# An antibody Fv against the E3 SUMO-protein ligase Pli1

The starting design was an antibody Fv seated across a helix and neighbouring loops of Pli1, an E3 SUMO-protein ligase from Schizosaccharomyces pombe. All structures and binding effects described here were predicted by computation, not measured in a laboratory.

Target sequence: YSRPFAPVVHSRIRFRKSPFYDILEQFNAPFVVPACVGTRNTISFSFHVTPPALSKLLNDPKQYRVYLFSTPSETIGFGNCLMEFPTPQMELRINNQVAHANYRRLKGKPGTTNPADITDLVSKYAGPPGNNVVIYYMNSTKSYSVVVCFVKVY

Starting design: VH: EVQLVESGGGLVQPGGSLRLSCAASGFTFSDYYIHWVRQAPGKGLEWVAYITPYSGYTRYADSVKGRFTISADTSKNTAYLQMNSLRAEDTAVYYCARWRYRAFDIWGQGTLVTVSS VL: DIQMTQSPSSLSASVGDRVTITCRASQSISSYVAWYQQKPGKAPKLLIYKASSLQSGVPSRFSGSRSGTDFTLTISSLQPEDFATYYCQQYDNLPYTFGQGTKVEIK

Folding the sequences together gives this model.
């Protein structure tokens, strides 16, 4: 038994390995989406694409993608995190454009939700402003941690 | 004509400071990462830092982290490298170079920084 | 950090010779390697990007290739203006790193 005296801040989330992609880089520190029951909430954050990632996205867009991941905040310290969106009652926007993703878990089982492929909505320039993520949601009973990652797809 | 021009190099004592400028022309400055790369006399090339000029995201090589600060002024199409707590091993020609997806395709002519007592 | 080990450190060759310079990455990387030419007192000039793609305006005698972690710059028929130092660079990950350089001298 250990009792934390201060919150542990995790800079990286370690997701369960997938045969369909490798996570190469995490662009942002885990962003907390607070629980929200009976009301609607809107929350936002930004990320930028690093120079090597941008080169790969522009040169090899079939192999390299940008995925948005989410997992319950309580689990991020343990590794082997499962992909799970806060609620099926949500909308994700990247640079003011709606992202299309399946937020629903298959048969309610954890780890059955795919990350959101947001590649086509991400800025392909170093220029203005960084990439903006807006999450509109309601009826999330837990806090979730969200990261945008650079991936290689197989 | 696409161009990068460095300025601000010179002789400085250890522990001193110097600010380099990288003026861009002939291209849309905000579309590119701007990097600094240095070359010690008679030596190879070392990546130093980059900036996204409009949004201000930066990253630094470990050898300069905490001592150097890269910045940009998009109204002047100019990037800057503020170098503090200079050491003899910082003696080099400093190049700025642009980056989007094809390696460093445009470089400035370089500006020499000499750190010597 | 990814180290790029370049060989040879120098070479002498005659005009018309085929010249080969090799760079080895310290770990597995993709094809994101560039080659630069640098003449004395000048900035580097991009020759090859993505291991084998020729930069616009670069003579076709320059070519690049990859085999595993080995990357090769080839000059098919050396010309007098090719006297320079050549550097490889990986841009697979930050920090970007360069080979130590190969000085090419014309006999």
């Amino acid at each position: 038994y250990s009792r934390p005296f201060a919150p542990v801040v995790h800079s990286r989330i370690r997701f369960r390995k997938s045969p369909f992609y490798d996570i190469l880089e995490q662009f942002n520190a885990p962003f907390v989406v607070p629980a929200c029951v009976g009301t609607r909430n809107t929350i936002s954050f930004s990320f930028h694409v690093t120079p090597p990632a941008l080169s790969k996205l522009l040169n090899d867009p079939k192999q390299y993608r940008v995925y948005l991941f989410s997992t319950p905040s309580e689990t991020i310290g343990f590794g082997n995190c499962l992909m799970e969106f806060p609620t099926p009652q949500m909308e994700l926007r990247i640079n003011n454009q709606v992202a299309h993703a399946n937020y629903r878990r298959l048969k309610g089982k954890p780890g059955t939700t795919n990350p959101a492929d947001i590649t086509d909505l991400v800025s392909k320039y170093a220029g203005p402003p960084g990439n903006n993520v807006v999450i509109y949601y309601m009826n999330s009973t837990k806090s979730y941690s969200v990261v945008v990652c650079f991936v290689k797809v197989y | 004509e696409v161009q990068l021009v460095e300025s601000g190099g010179g002789l400085v004592q250890p522990g001193g400071s110097l600010r380099l400028s990288c003026a861009a022309s002939g291209f849309t400055f905000s579309d590119y990462y701007i990097h600094w790369v240095r070359q010690a006399p008679g030596k190879g090339l070392e990546w130093v830092a980059y900036i996204t000029p409009y949004s201000g995201y930066t990253r630094y090589a470990d050898s300069v982290k905490g001592r150097f600060t890269i910045s940009a002024d998009t109204s002047k199409n100019t990037a800057y490298l503020q170098m503090n707590s200079l050491r003899a091993e910082d003696t080099a020609v400093y190049y700025c170079a642009r980056w989007r997806y094809r390696a460093f395709d445009i470089w400035g002519q370089g500006t020499l920084v000499t750190v010597s007592s | 950090d990814i180290q790029m080990t370049q060989s040879p450190s120098s070479l002498s060759a005659s005009v018309g010779d085929r010249v080969t310079i090799t760079c080895r990455a310290s770990q597995s990387i993709s094809s994101y390697v560039a080659w630069y030419q640098q003449k004395p007192g000048k900035a580097p000039k991009l020759l090859i990007y993505k291991a084998s793609s020729l930069q616009s305006g670069v003579p076709s005698r320059f070519s690049g290739s990859r085999s595993g972690t080995d990357f090769t710059l080839t000059i098919s028929s050396l010309q007098p203006e090719d006297f320079a130092t050549y550097y490889c660079q990986q841009y697979d990950n930050l920090p970007y790193t360069f080979g130590q350089g190969t000085k090419v001298e014309i006999k």

Binder residues carry the prefix H: (heavy chain) or L: (light chain), and unprefixed residue numbers belong to the target. Numbering is sequential along each chain.

H:Tyr33, H:His35, H:Tyr50 and H:Trp99 gathered around Pro51 at the start of the helix. The light chain followed the target from Pro52 to Asp60, while the first two heavy-chain loops met the loop spanning Tyr125 to Pro129.

## Design 1: H:Tyr50 to His and H:Trp99 to Ile

Both original rings lay against Pro51, with H:Tyr50 also hydrogen-bonding to His48 and H:Trp99 to Ser55. According to the structural model, the substitutions greatly decreased binding. No reliable pose emerged, possibly because smaller side chains could not enclose the proline, although their separate effects were unresolved. The starting sequence remained the working design.

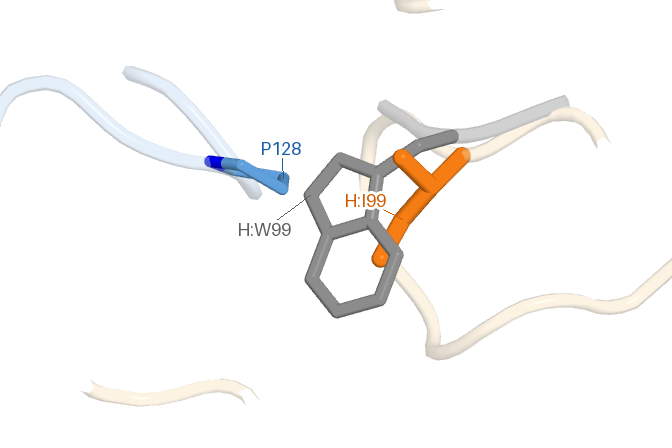
H:Trp99 to Ile near Pro128, with the old binder overlaid on the new pose (old side chain gray, new orange, target residues blue). The close-ups each come from a single predicted structure, whose polar contacts are dashed; a bond that most other predictions lack is treated as absent in the text.

## Design 2: H:Thr52 to Ile

The threonine only grazed Ala126. The sequence containing isoleucine was predicted to bind far more loosely and was discarded. It could not be placed with confidence, suggesting that the small size or hydroxyl of threonine mattered more than its light contact implied.

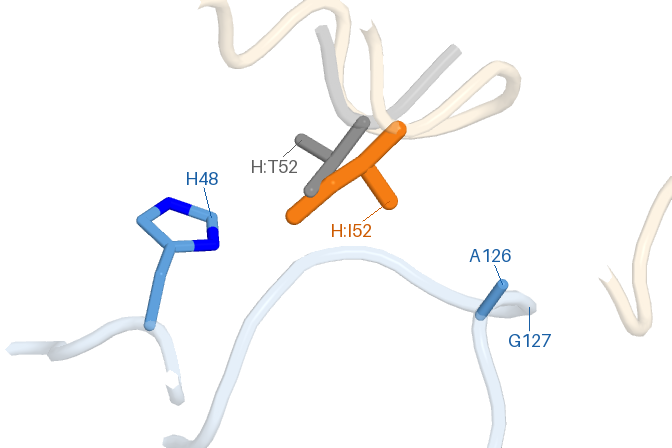
H:Thr52 to Ile, with His48, Ala126 and Gly127.

## Design 3: L:Ser30 to Tyr

The serine made marginal contact with Lys56 and Tyr64. For the tyrosine variant, the predicted strength of binding probably shrank, and serine was kept. The ring merely brushed Tyr64 and Lys152, apparently adding little, while H:Arg100 lost its packing against Leu58.

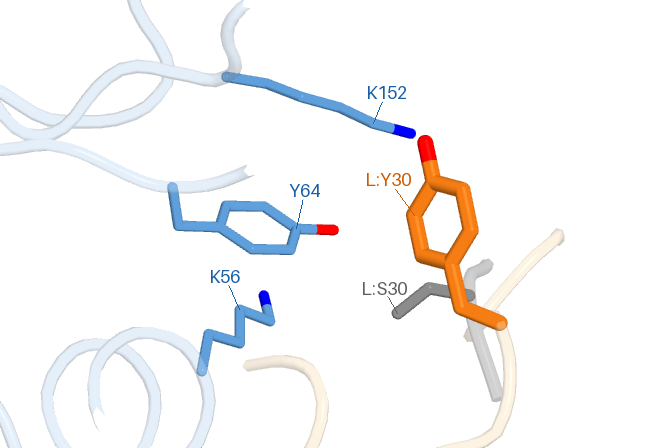
L:Ser30 to Tyr, with Lys56, Tyr64 and Lys152.

## Design 4: H:Asp31 to Arg and H:Arg102 to Ser

H:Asp31 rested on Tyr125 and shared a backbone hydrogen bond with Ala126, whereas H:Arg102 had no consistent partner. The substitutions made modelled binding stronger, and this became the working design.

H:Arg31 only skimmed Pro128, and H:Ser102 lightly touched Ser55 and Asn59. Contacts along the target loop shifted: H:Tyr33 and H:Thr52 gained packing against Pro128, while H:Ser30 lost its backbone bond to Gly127. Either this rearrangement or the removal of a long, charged side chain beside the helix could have helped.

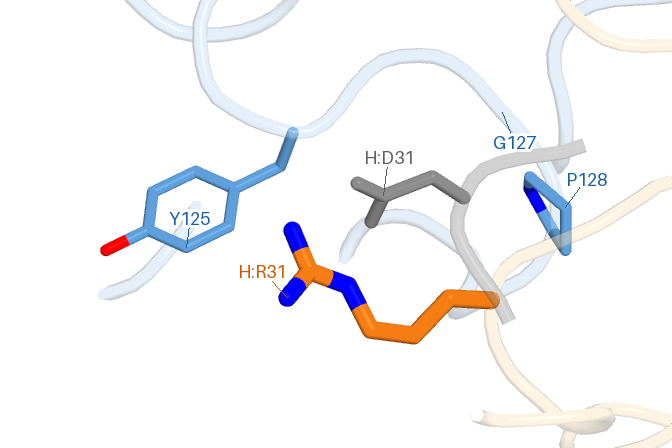
H:Asp31 to Arg, with Tyr125, Gly127 and Pro128.

## Design 5: H:Arg31 to Met, H:His35 to Leu, L:Lys50 to Asn and L:Tyr96 to Leu

H:Arg31 grazed Pro128, while H:His35, L:Lys50 and L:Tyr96 lay against Pro51, Asn59 and Pro52, respectively. According to the model, the combination decreased binding, and it was dropped.

H:Met31 settled against Tyr125, Gly127 and Pro129, and L:Asn50 hydrogen-bonded to Asn59. However, H:Leu35 had no stable contact and L:Leu96 scarcely reached Pro52. Losing ring contacts with the prolines may have outweighed the gains.

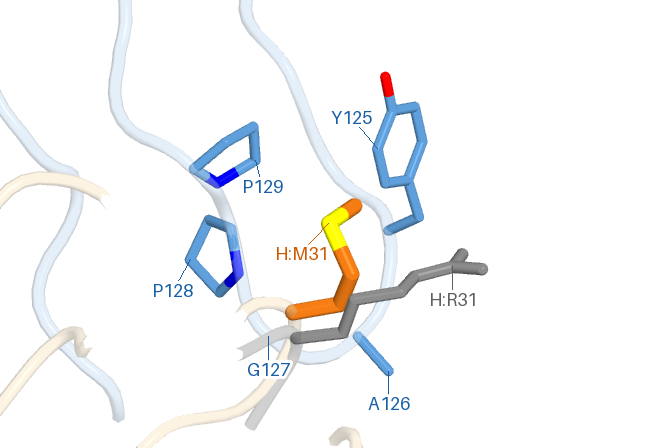
H:Arg31 to Met, with the target loop from Tyr125 to Pro129.

## Design 6: H:Arg31 to Asp, H:Tyr57 to Trp and H:Ser102 to Arg

H:Tyr57 covered Phe47 and His48 and hydrogen-bonded to the Phe47 backbone. H:Arg31 and H:Ser102, both reverted here, had light contacts with the loop and helix, respectively. This sequence was predicted to bind more loosely and was not retained.

H:Trp57 extended its packing to Ser46 but lacked the hydrogen bond. That loss could not be separated from the effect of undoing design 4.

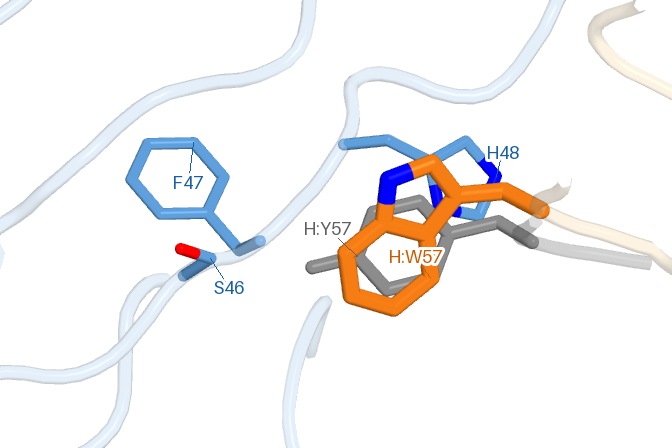
H:Tyr57 to Trp, with Ser46, Phe47 and His48.

## Design 7: H:Arg31 to Asp, H:Arg100 to Leu and H:Ser102 to Arg

The same reversions accompanied replacement of H:Arg100, which by now only brushed Leu54. For this variant, computed binding strength shrank slightly, leaving the working design unchanged.

H:Leu100 and H:Asp31 both leaned on Tyr125, and the loop contacts returned largely to their starting arrangement. Hydrophobic packing by leucine may have partly offset the reversions.

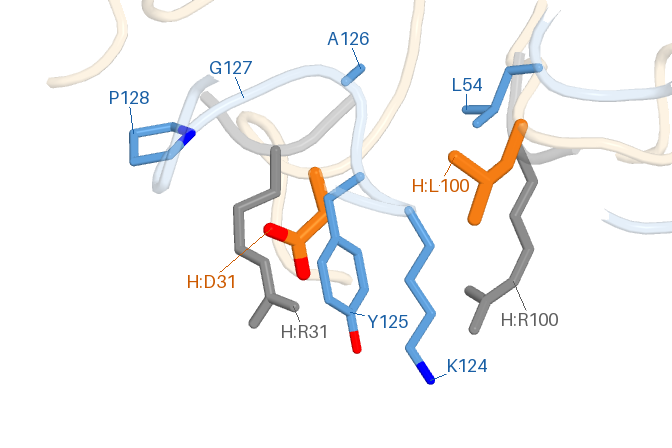
H:Arg100 to Leu and H:Arg31 to Asp, with Leu54 and Lys124 through Pro128.

## Design 8: H:Arg31 to Asp, H:Tyr54 to Trp and H:Ser102 to Arg

Here the reversions were combined with a larger ring in place of H:Tyr54, which rested on Pro129. The substitutions made predicted binding weaker and were set aside.

H:Trp54 spanned Pro128 and Pro129, but H:Thr52, H:Tyr57 and H:Tyr101 lost packing against Pro128, Phe47 and Leu54, respectively. The decline could not be assigned to tryptophan alone.

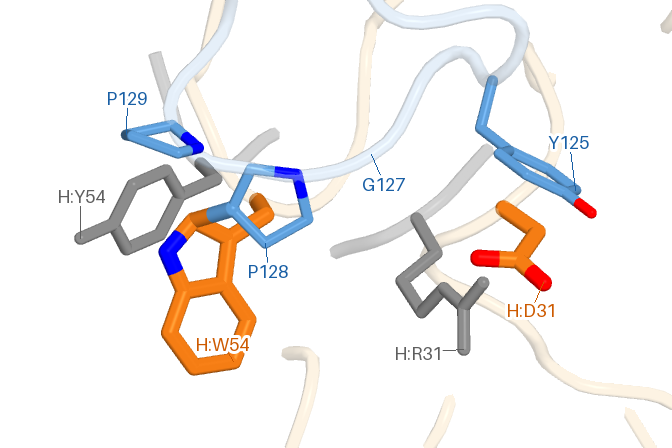
H:Tyr54 to Trp and H:Arg31 to Asp, with Tyr125, Gly127, Pro128 and Pro129.

## Design 9: H:Arg31 to Asp, H:Arg100 to Ser, H:Ser102 to Asn and L:Asn93 to Asp

All four residues made only glancing contacts: H:Arg31 with Pro128, H:Arg100 with Leu54, H:Ser102 with Ser55 and Asn59, and L:Asn93 with Pro52. According to the structural model, the substitutions increased binding, giving a new working design.

H:Asn102 hydrogen-bonded to Asn59, while the other three had little or no target contact and H:Trp99 eased away from Pro51. Pairing of the two amides was a plausible contributor, although no variant isolated it. Arginine at H:31 was evidently dispensable.

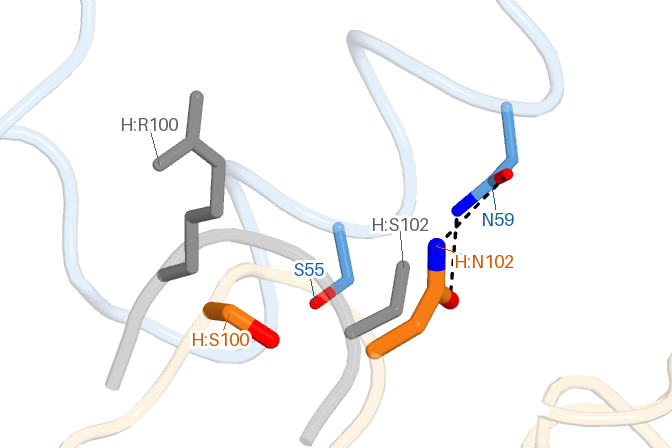
H:Ser102 to Asn and H:Arg100 to Ser, with Ser55 and Asn59.

## Design 10: H:Ile34 to Met and L:Asp93 to Asn

H:Ile34 had no lasting target contact, and L:Asp93 just reached Pro52. The sequence containing both substitutions bound more loosely in the model and was dropped.

Contacts at both positions were unchanged, but L:Tyr96 lost its packing against Pro51. An indirect effect on loop support or charge was possible, though the contacts did not establish one.

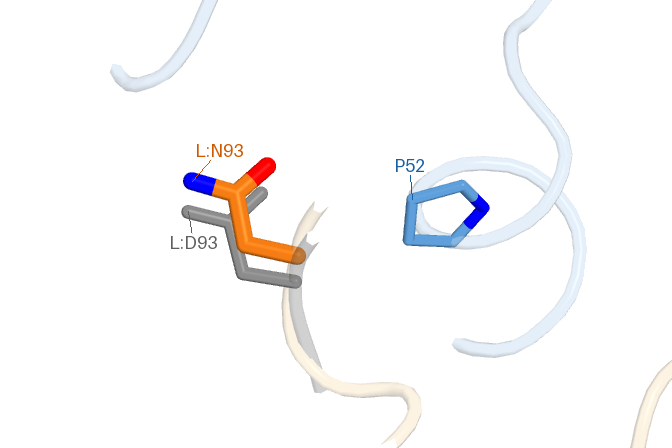
L:Asp93 to Asn, with Pro52.

## Design 11: H:Ser100 to Asn

The serine had no regular partner on the target. For the asparagine variant, predicted binding strength persisted at about the same level, and serine stayed. Asparagine likewise found no partner, consistent with a position that tolerated either small polar residue.

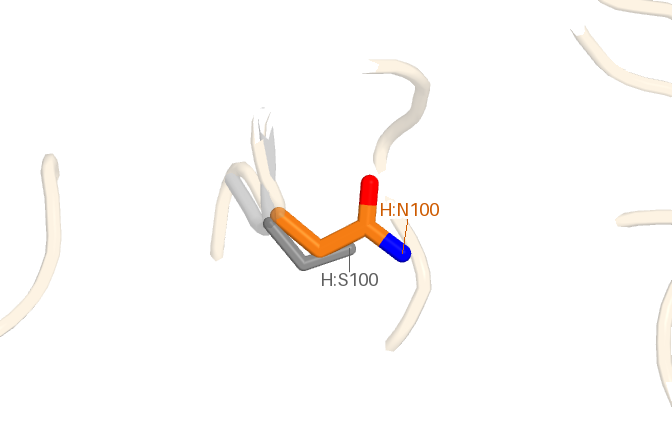
H:Ser100 to Asn, with no target residue near enough to be drawn.

## Design 12: L:Tyr96 to Phe

The tyrosine lay against Pro51 and Pro52. Removing its hydroxyl made computed binding slightly weaker, so tyrosine was retained. Phenylalanine kept both proline contacts, leaving the small decline unexplained by the interface.

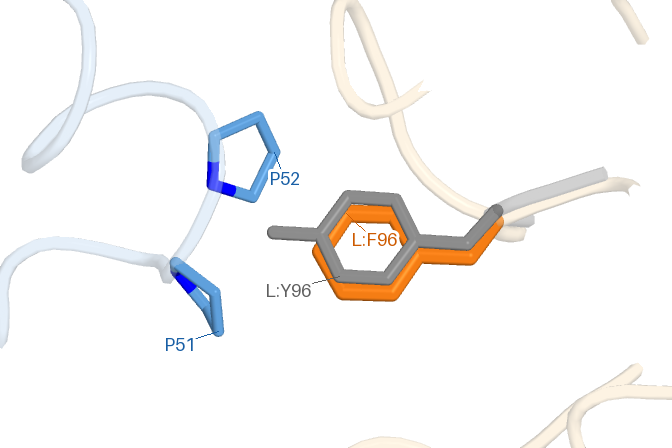
L:Tyr96 to Phe, with Pro51 and Pro52.

## Design 13: H:Tyr54 to Trp and L:Asp92 to Trp

H:Tyr54 rested on Pro129, and L:Asp92 held Lys56 through a salt bridge and a backbone hydrogen bond. According to the model, the pair increased binding, and both entered the working design.

H:Trp54 covered Gly127 and Pro128. L:Trp92 kept the backbone bond and lay against Lys56, whose long, cationic side chain can suit an aromatic face. Broader packing apparently outweighed the loss of two salt bridges, the one to Lys56 and another between L:Lys50 and Asp60. Neither tryptophan could be credited alone, especially as H:Trp54 had also appeared in design 8.

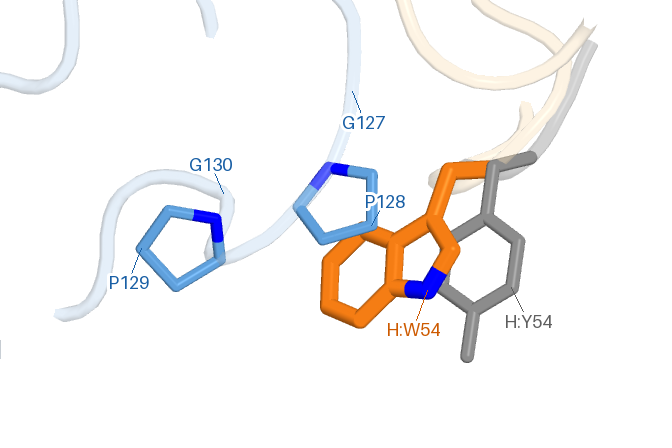
H:Tyr54 to Trp, with Gly127 through Gly130.

## Design 14: H:Trp99 to Leu

The tryptophan now made only faint contact with Pro51 and Ser55. The sequence containing leucine was predicted to bind far more loosely and was discarded. As in design 1, no dependable pose emerged, suggesting that the large ring supported the shape of the binding site in a way that aliphatic residues could not.

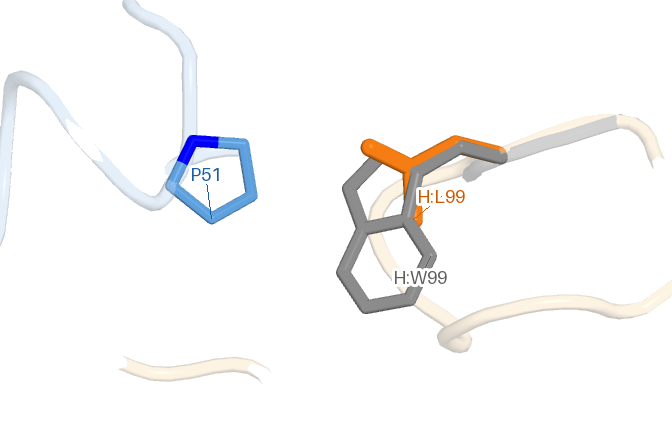
H:Trp99 to Leu near Pro51, with the old binder overlaid on the new pose.

## The final design and what the target favored

Design 13 was the best overall, with predicted binding far stronger than at the start and an interface modelled with moderate confidence. It carried H:Tyr54 to Trp, H:Arg100 to Ser, H:Arg102 to Asn, L:Asp92 to Trp and L:Asn93 to Asp.

Final sequence: VH: EVQLVESGGGLVQPGGSLRLSCAASGFTFSDYYIHWVRQAPGKGLEWVAYITPWSGYTRYADSVKGRFTISADTSKNTAYLQMNSLRAEDTAVYYCARWSYNAFDIWGQGTLVTVSS VL: DIQMTQSPSSLSASVGDRVTITCRASQSISSYVAWYQQKPGKAPKLLIYKASSLQSGVPSRFSGSRSGTDFTLTISSLQPEDFATYYCQQYWDLPYTFGQGTKVEIK

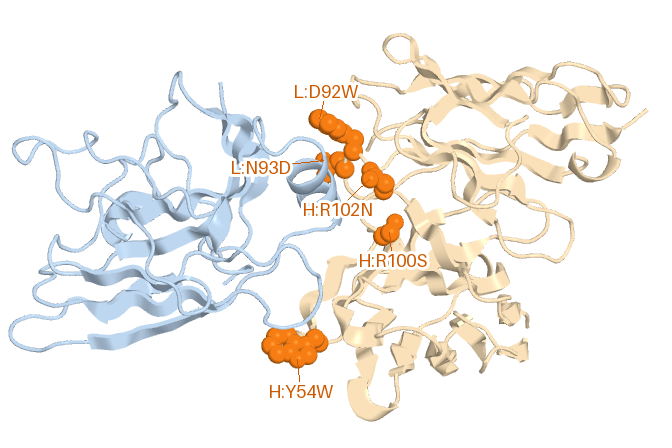
The final complex, with the target pale blue, the binder pale orange and side chains that differ from the start as orange spheres.

The predictions favored a largely aromatic surface. H:Tyr33, H:Tyr50, L:Leu94 and L:Tyr96 surrounded Pro51 and Pro52, H:Tyr57 covered Phe47 and His48, and H:Tyr101, L:Tyr32 and L:Tyr91 lined the helix. The favored combinations added tryptophans against Gly127, Pro128 and Lys56, and a neutral amide at H:102 facing Asn59. Either serine or asparagine served at H:100.

The predictions argued against replacing rings near the helix prolines with aliphatic side chains, and against combinations restoring arginine at H:102. Most clearly, they favored keeping the bulky H:Trp99 and the small, polar H:Thr52, even when these residues hardly contacted the target.